# Tuning an antibody against a Prevotella DUF3244 protein

The target is a DUF3244 domain-containing protein from Prevotella sp. P3-122, possibly a single domain of it. The binding site spans a short helix, the loop after it and neighboring strands.

Target sequence: MDIYLHFDRTFTELGGVVRTPPAPISVTQSDHVFTFAEYLAGETIEVVSDDTIVYTSIIGEDGTVVVPDDLTGDFTLVLYVGDKMYSAEVEL

Starting antibody Fv: VH: QVQLQESGPGLVKPSQTLSLSCTVSGGSITGSPSFWSWIRQYPGKGLEWIGYILHDGKTKYNPSLKSRITISQHTSENQFSLKLNSVTVADTAVYYCARLKPDLRDRETTAIWGQGTMVTVSS VL: QSVLTQPPSASGSPGQSVTISCTGTSSFDIDDYYVSWYQHHPGKAPKLIISENNKRPSGVPDRFSGSKSGNTASLTVSGLQAEDEAEYYCSSADSTEGLVFGGGTKLTVL

Structure prediction before any mutation:
């Protein structure tokens, strides 16, 4: 299933920027496995529940992140690329 | 409820390094997405942003001050700190720490500031 | 000088409305940016009262409202009360300057 991480315009640069946002980042989700484009290898992802970071990982050299099986339900997936923050609602 | 409290010396001599800490209670500095920020106000003037450190340790600094700023996390003490090198009288201000919290879908933006600490730079 | 210009003072009588403006420059056109507003009583911590041009955080009375039209944002305080006497700062950000604040407006309740 393809999901799209959208640029978060709130608090990007501590006040938000309402310019044309960067294009969403496409990610493929299969169960607890997220596959990013390989150029994103080494970037950090966070899984957030109810404003609490419940998991964090580095995107693998093959573009993959495997989220633990015991995380189930609705979460926010957050990706940082440079000074930009992208997010999407995901179901695990 | 998250609360922030600044601490550090109230008087610093010119050319020295200003060092301040912000102690956070009621929440973890690494436990949620947050911009842990330093802002100052010169007496009788407006507010100036100094910089922030994200919950994950990444920093961004005001370009006009960047060469003199270091902001650091001290996660075991649940604190973050400001160092400002080579101070002058122009650095005399009330210094605030703040948590600026991003809106992660359906959550509202929040900002929580400390009460501020006066720092005077004088010979 | 800040790239965000506010009037240095404003005043109104209890129960009336006051509007405080915040204007960008040609090179920092706030039509492109979210604007926030902070209330600052001297000796206390600043408080966020408006974010994203017109959103009120929880606990902020609905007599505070924000708007933005072109390169000017506005904070309106209606039903003025004595405790509304404070300094008010607009704020915005960009990728180069980071967070910027207006020069502040001293609101007096007469």

All structures and effects on binding come from a computer model's predictions, not from measurement. Antibody residues are marked HC (heavy chain) or LC (light chain), unmarked residues are the target's, and each chain is numbered sequentially. Every mutant is built from and compared with the template, the best design so far.

## 1. HC L104Y and LC D32Y

This mutant is expected to be a weaker binder. HC L104 in CDR-H3 grazes V48, V78 and M85, while LC D32 in CDR-L1 lies near R19. The mutant has no reliable pose, so crowding and lost charge attraction are only possible explanations.

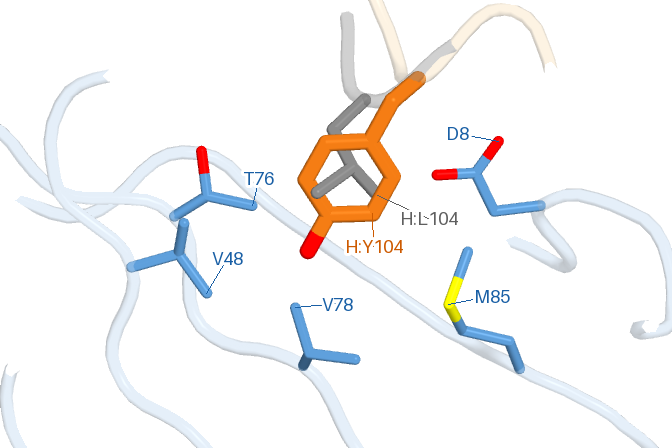
HC L104Y near target V48, V78 and M85, with the old side chain gray, the new one orange and target residues blue. In every panel, a dashed line is a polar contact in that particular model; a bond that most other predictions lack is treated as absent in the text.

## 2. HC P33A and HC F35I

These CDR-H1 swaps are expected to hurt. HC P33 rests against V48 and I53, and HC F35 against F11 and L14. The mutant cannot be placed confidently, perhaps because smaller side chains underfill this hydrophobic surface.

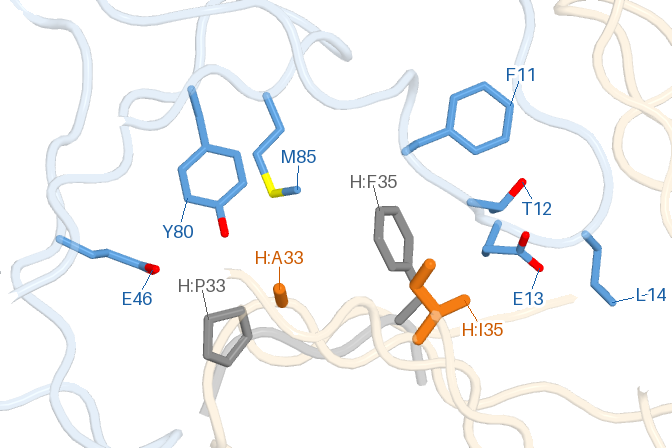
HC P33A and HC F35I with target F11, L14, Y80 and M85.

## 3. HC R105K and LC Y33K

Predicted binding stays about level. HC 105 loses its faint contact with H6 and S87, LC K33 only brushes V17 where tyrosine leaned on it, and HC H55 stops packing against Y80. These contacts appear dispensable.

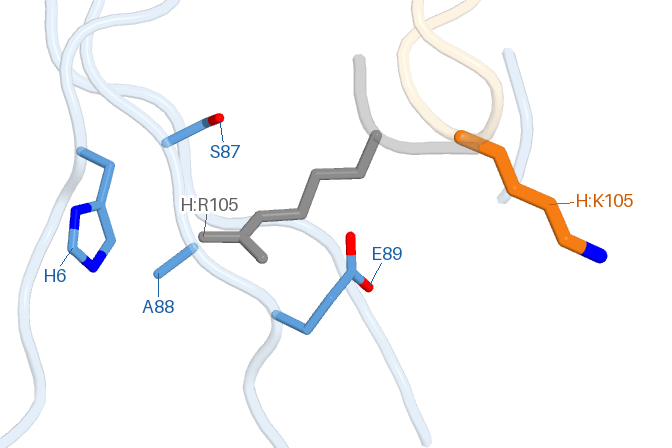
HC R105K beside target H6, S87 and A88.

## 4. HC P33I

This single swap is expected to help. Proline touches V48 and I53, whereas isoleucine keeps I53 and reaches F11, V78 and M85. The larger branched side chain probably buries more of this nonpolar patch. HC D103 also gains a backbone hydrogen bond with T10. The mutant becomes the template.

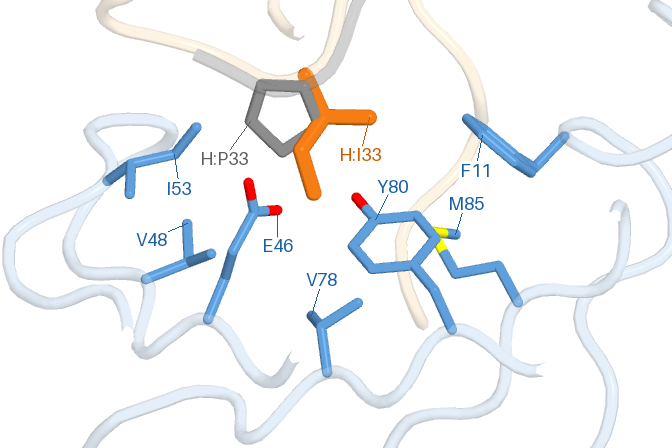
HC P33I among target F11, V48, I53, V78 and M85.

## 5. HC S32L and LC Y34K

The result is expected to be a weaker binder. HC 32 shifts from D51 to T52, and its neighbor HC I33 loses V78 and M85. LC Y34 lies against R9, T10 and G15, with a backbone hydrogen bond to G15, but lysine merely skims T10. Either loss could be responsible.

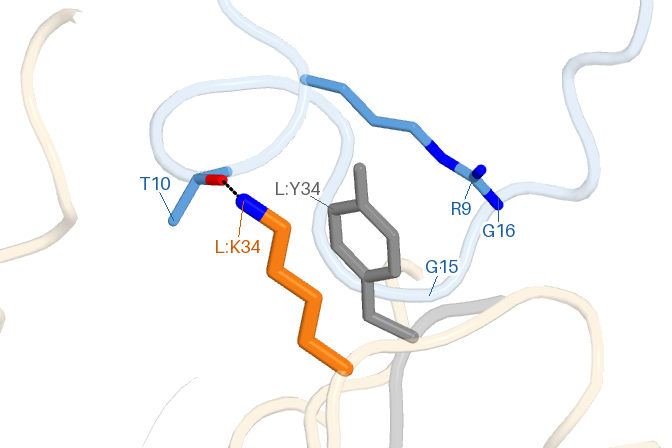
LC Y34K near target R9, T10 and G15.

## 6. HC H55Y and LC D32N

Together these swaps are expected to hurt badly. In the template, HC H55 in CDR-H2 hydrogen-bonds to E46 and touches I53, while LC D32 forms a salt bridge with R19. No dependable pose remains. Tyrosine may be too long for the histidine's place, and asparagine lacks the charge for a salt bridge.

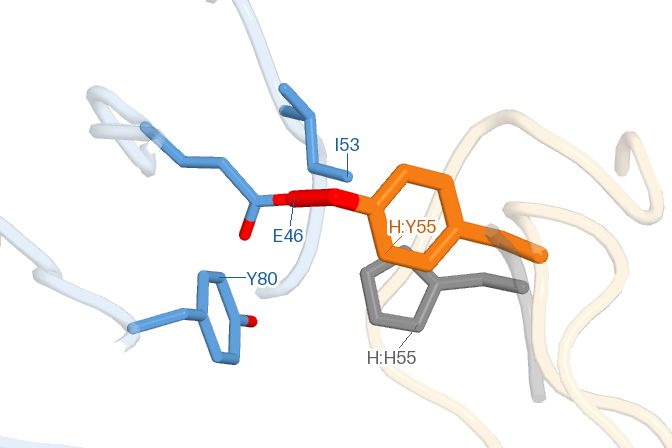
HC H55Y beside target E46, I53 and Y80.

## 7. HC H55D

This mutant is expected to be a much weaker binder, and its pose is uncertain. Aspartate would replace a hydrogen-bond donor with a negative charge beside E46. Since the mutant carrying neutral tyrosine also fares poorly, histidine's size and bonding geometry may matter along with charge.

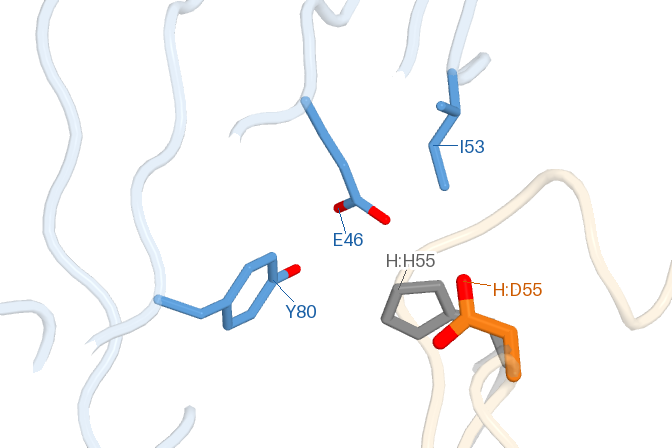
HC H55D, laid onto the template's pose, with target E46, I53 and Y80.

## 8. HC Y52S

Little change in binding is expected. The CDR-H2 tyrosine touches L14, and serine makes no lasting contact. Other side chains, including HC F35 and HC L100, also cover L14, which may explain the tolerance.

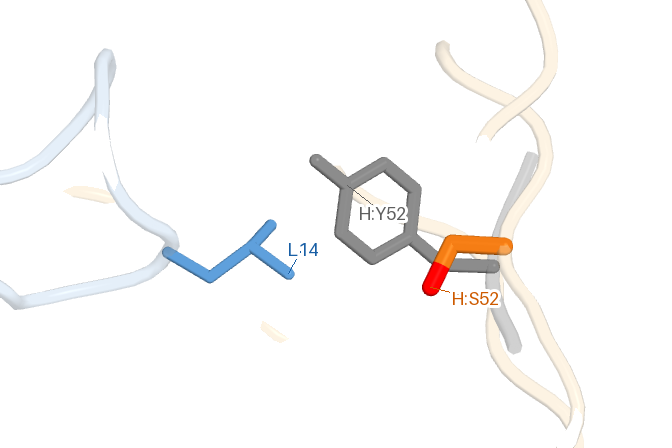
HC Y52S next to target L14.

## 9. HC G31M and HC R105Q

The pair is expected to neither help nor hurt. HC 31 keeps its hydrogen bond to I53, which runs between backbones and needs no particular side chain. HC Q105 trades arginine's packing against H6 and S87 for hydrogen bonds to both, keeping its contact with S87, without evident benefit.

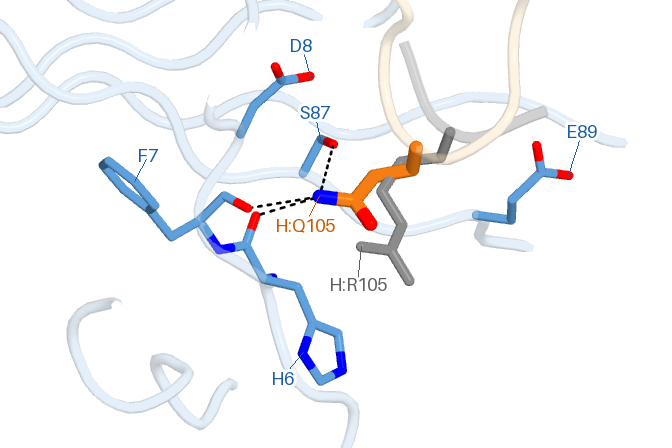
HC R105Q near target H6 and S87.

## 10. HC R105G and HC T109I

Predicted binding is again about the same. Glycine gives up H6 and S87, while HC I109 settles against T10 and L14 where threonine only brushed T10. The effects could cancel, but the tolerance of lysine, glutamine and glycine suggests that HC 105 contributes little.

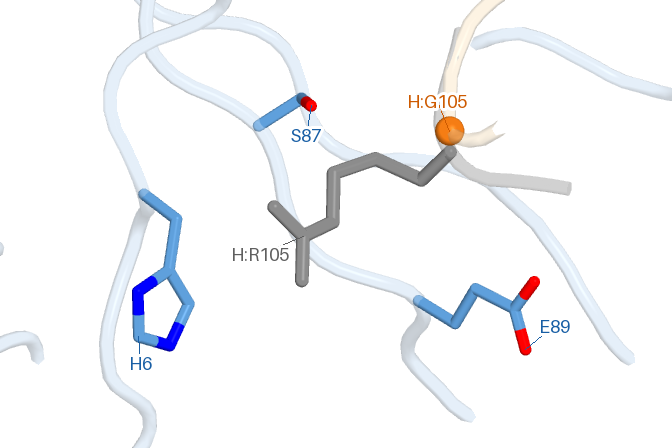
HC R105G with target H6, S87 and E89.

## 11. HC L54F and HC E108Q

This mutant is expected to be a stronger binder. HC L54 touches F11, and phenylalanine reaches both F11 and Y80, plausibly forming an aromatic cluster. HC 108 has no persistent contact before or after, though removing its charge could matter. The pose shifts: HC Y52 gains hydrogen bonds to the backbone of F11 and T12, while HC I33 and HC P102 leave F11. Both swaps enter the template.

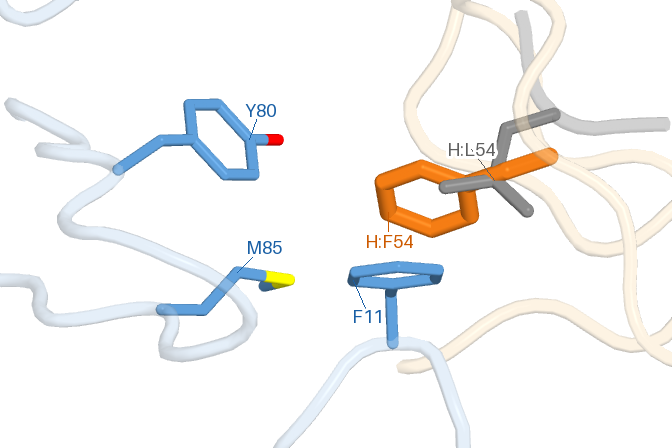
HC L54F with target F11, Y80 and M85.

## 12. HC F54W and HC P102K

These swaps are expected to hurt. Tryptophan still reaches F11 and Y80, although HC Y52 loses its bond to F11. HC P102 rests against R9, so lysine brings positive charges together. Repulsion is a plausible cause, but the larger ring may contribute.

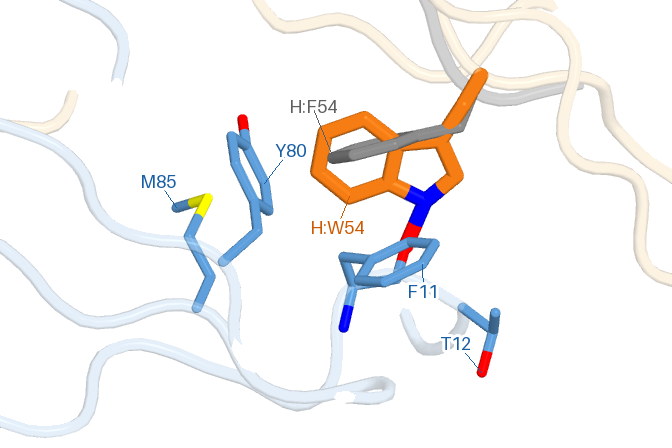
HC F54W beside target F11 and Y80.

## 13. LC Y34F

Binding is expected to stay much the same. Tyrosine touches G15 and V17, while phenylalanine touches R9 and G15 and forms a backbone hydrogen bond with G15. The hydroxyl therefore seems unnecessary. HC Y52 also loses its bonds to F11 and T12 at no apparent net cost.

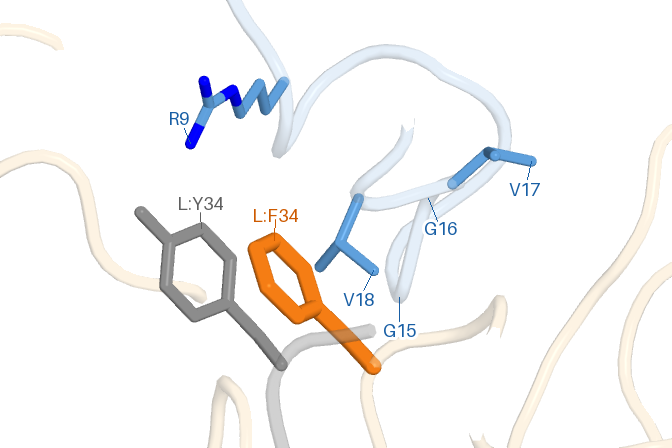
LC Y34F near target R9, G15 and V17.

## 14. HC F54V and LC Y34T

A weaker binder is expected. Valine loses F11 and Y80, and threonine loses G15 and V17. Both side chains are probably too short to replace the rings, though their separate costs are unknown.

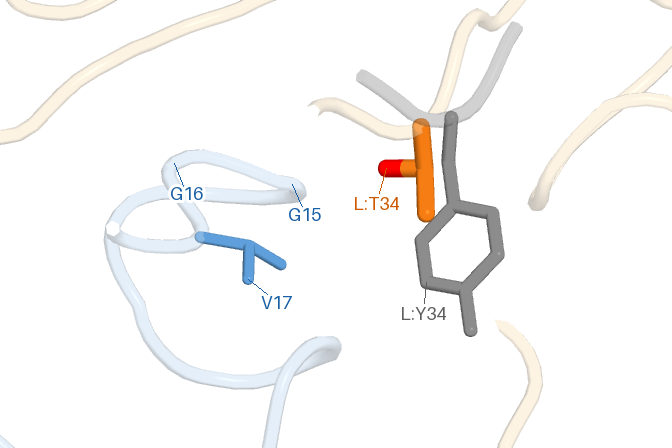
LC Y34T with target G15, G16 and V17.

## 15. HC L100Y and LC A93S

The combination is expected to help. HC Y100 in CDR-H3 touches L14 just as leucine does. In CDR-L3, alanine only grazes the target loop, but LC S93 hydrogen-bonds to the backbone of L14, G15 and G16. A small hydroxyl suits exposed, glycine-rich backbone and may explain the gain, although neither swap is tested alone. Both join the template.

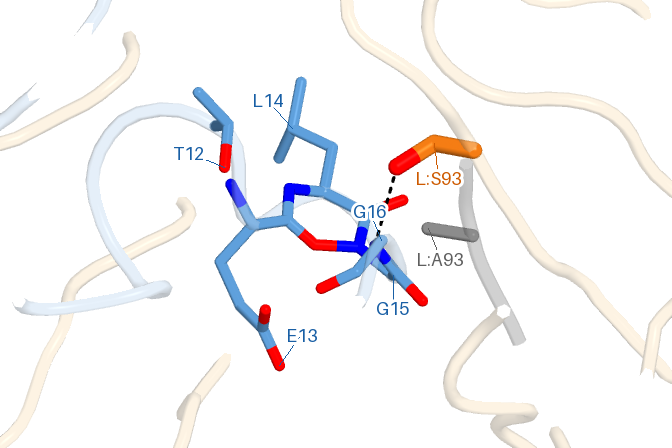
LC A93S against target L14, G15 and G16.

## 16. HC F35Y and HC R107S

No clear change in binding is expected. HC Y35 keeps the ring's contacts with F11 and L14 and adds a hydrogen bond to the F11 backbone. Serine removes the salt bridge between HC R107 and D8. Gain and loss may offset each other, or both may be small.

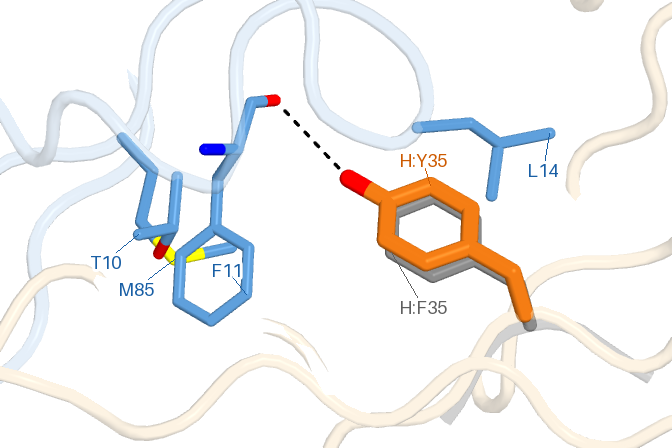
HC F35Y beside target F11 and L14.

## 17. HC Y100P and HC P102A

This mutant is expected to be a far weaker binder. HC 100 loses L14, while HC 102 brushes T10 as before. The pose shifts, breaking the salt bridge from HC K101 to D51 and the bond from LC S93 to G15. Moving a proline probably reshapes CDR-H3.

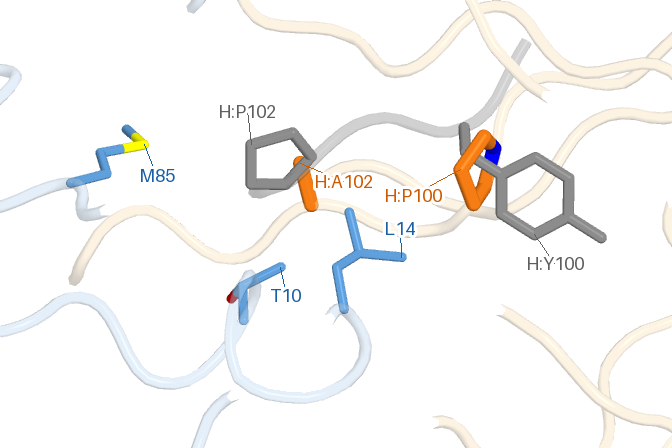
HC Y100P and HC P102A with target T10, L14 and M85.

## The final design

The best design is mutant 15, carrying HC P33I, HC L54F, HC L100Y, HC E108Q and LC A93S. It is expected to be a much stronger binder than the starting antibody, with moderate confidence in the modelled interface.

Final sequence: VH: QVQLQESGPGLVKPSQTLSLSCTVSGGSITGSISFWSWIRQYPGKGLEWIGYIFHDGKTKYNPSLKSRITISQHTSENQFSLKLNSVTVADTAVYYCARYKPDLRDRQTTAIWGQGTMVTVSS VL: QSVLTQPPSASGSPGQSVTISCTGTSSFDIDDYYVSWYQHHPGKAPKLIISENNKRPSGVPDRFSGSKSGNTASLTVSGLQAEDEAEYYCSSSDSTEGLVFGGGTKLTVL

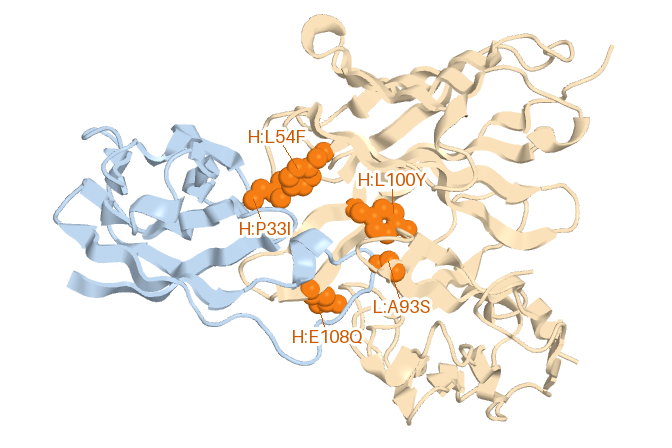
The final complex, with the target pale blue, the antibody pale orange and side chains that differ from the start as orange spheres.

## What this target wants

The predictions favor hydrophobic coverage of the helix and strands: isoleucine at HC 33 against I53 and V78, an aromatic ring at HC 35 over F11 and L14, and phenylalanine at HC 54 between F11 and Y80. Along the target loop, they favor tyrosine at HC 100, a ring at LC 34 and serine at LC 93 to bond with the backbone.

Among polar contacts, the clearest predicted preference is for HC H55 facing E46. The favored design also pairs LC D31 and LC D32 with R19, and HC K101 with D51. HC 105 tolerates varied side chains, and HC 52 accepts serine in the earlier pose.

The predictions argue against replacing HC H55, especially with an acid. With less certainty, because those swaps come in pairs, they also discourage shrinking the contact rings, neutralizing LC D32, placing a positive charge beside R9 and moving prolines within CDR-H3.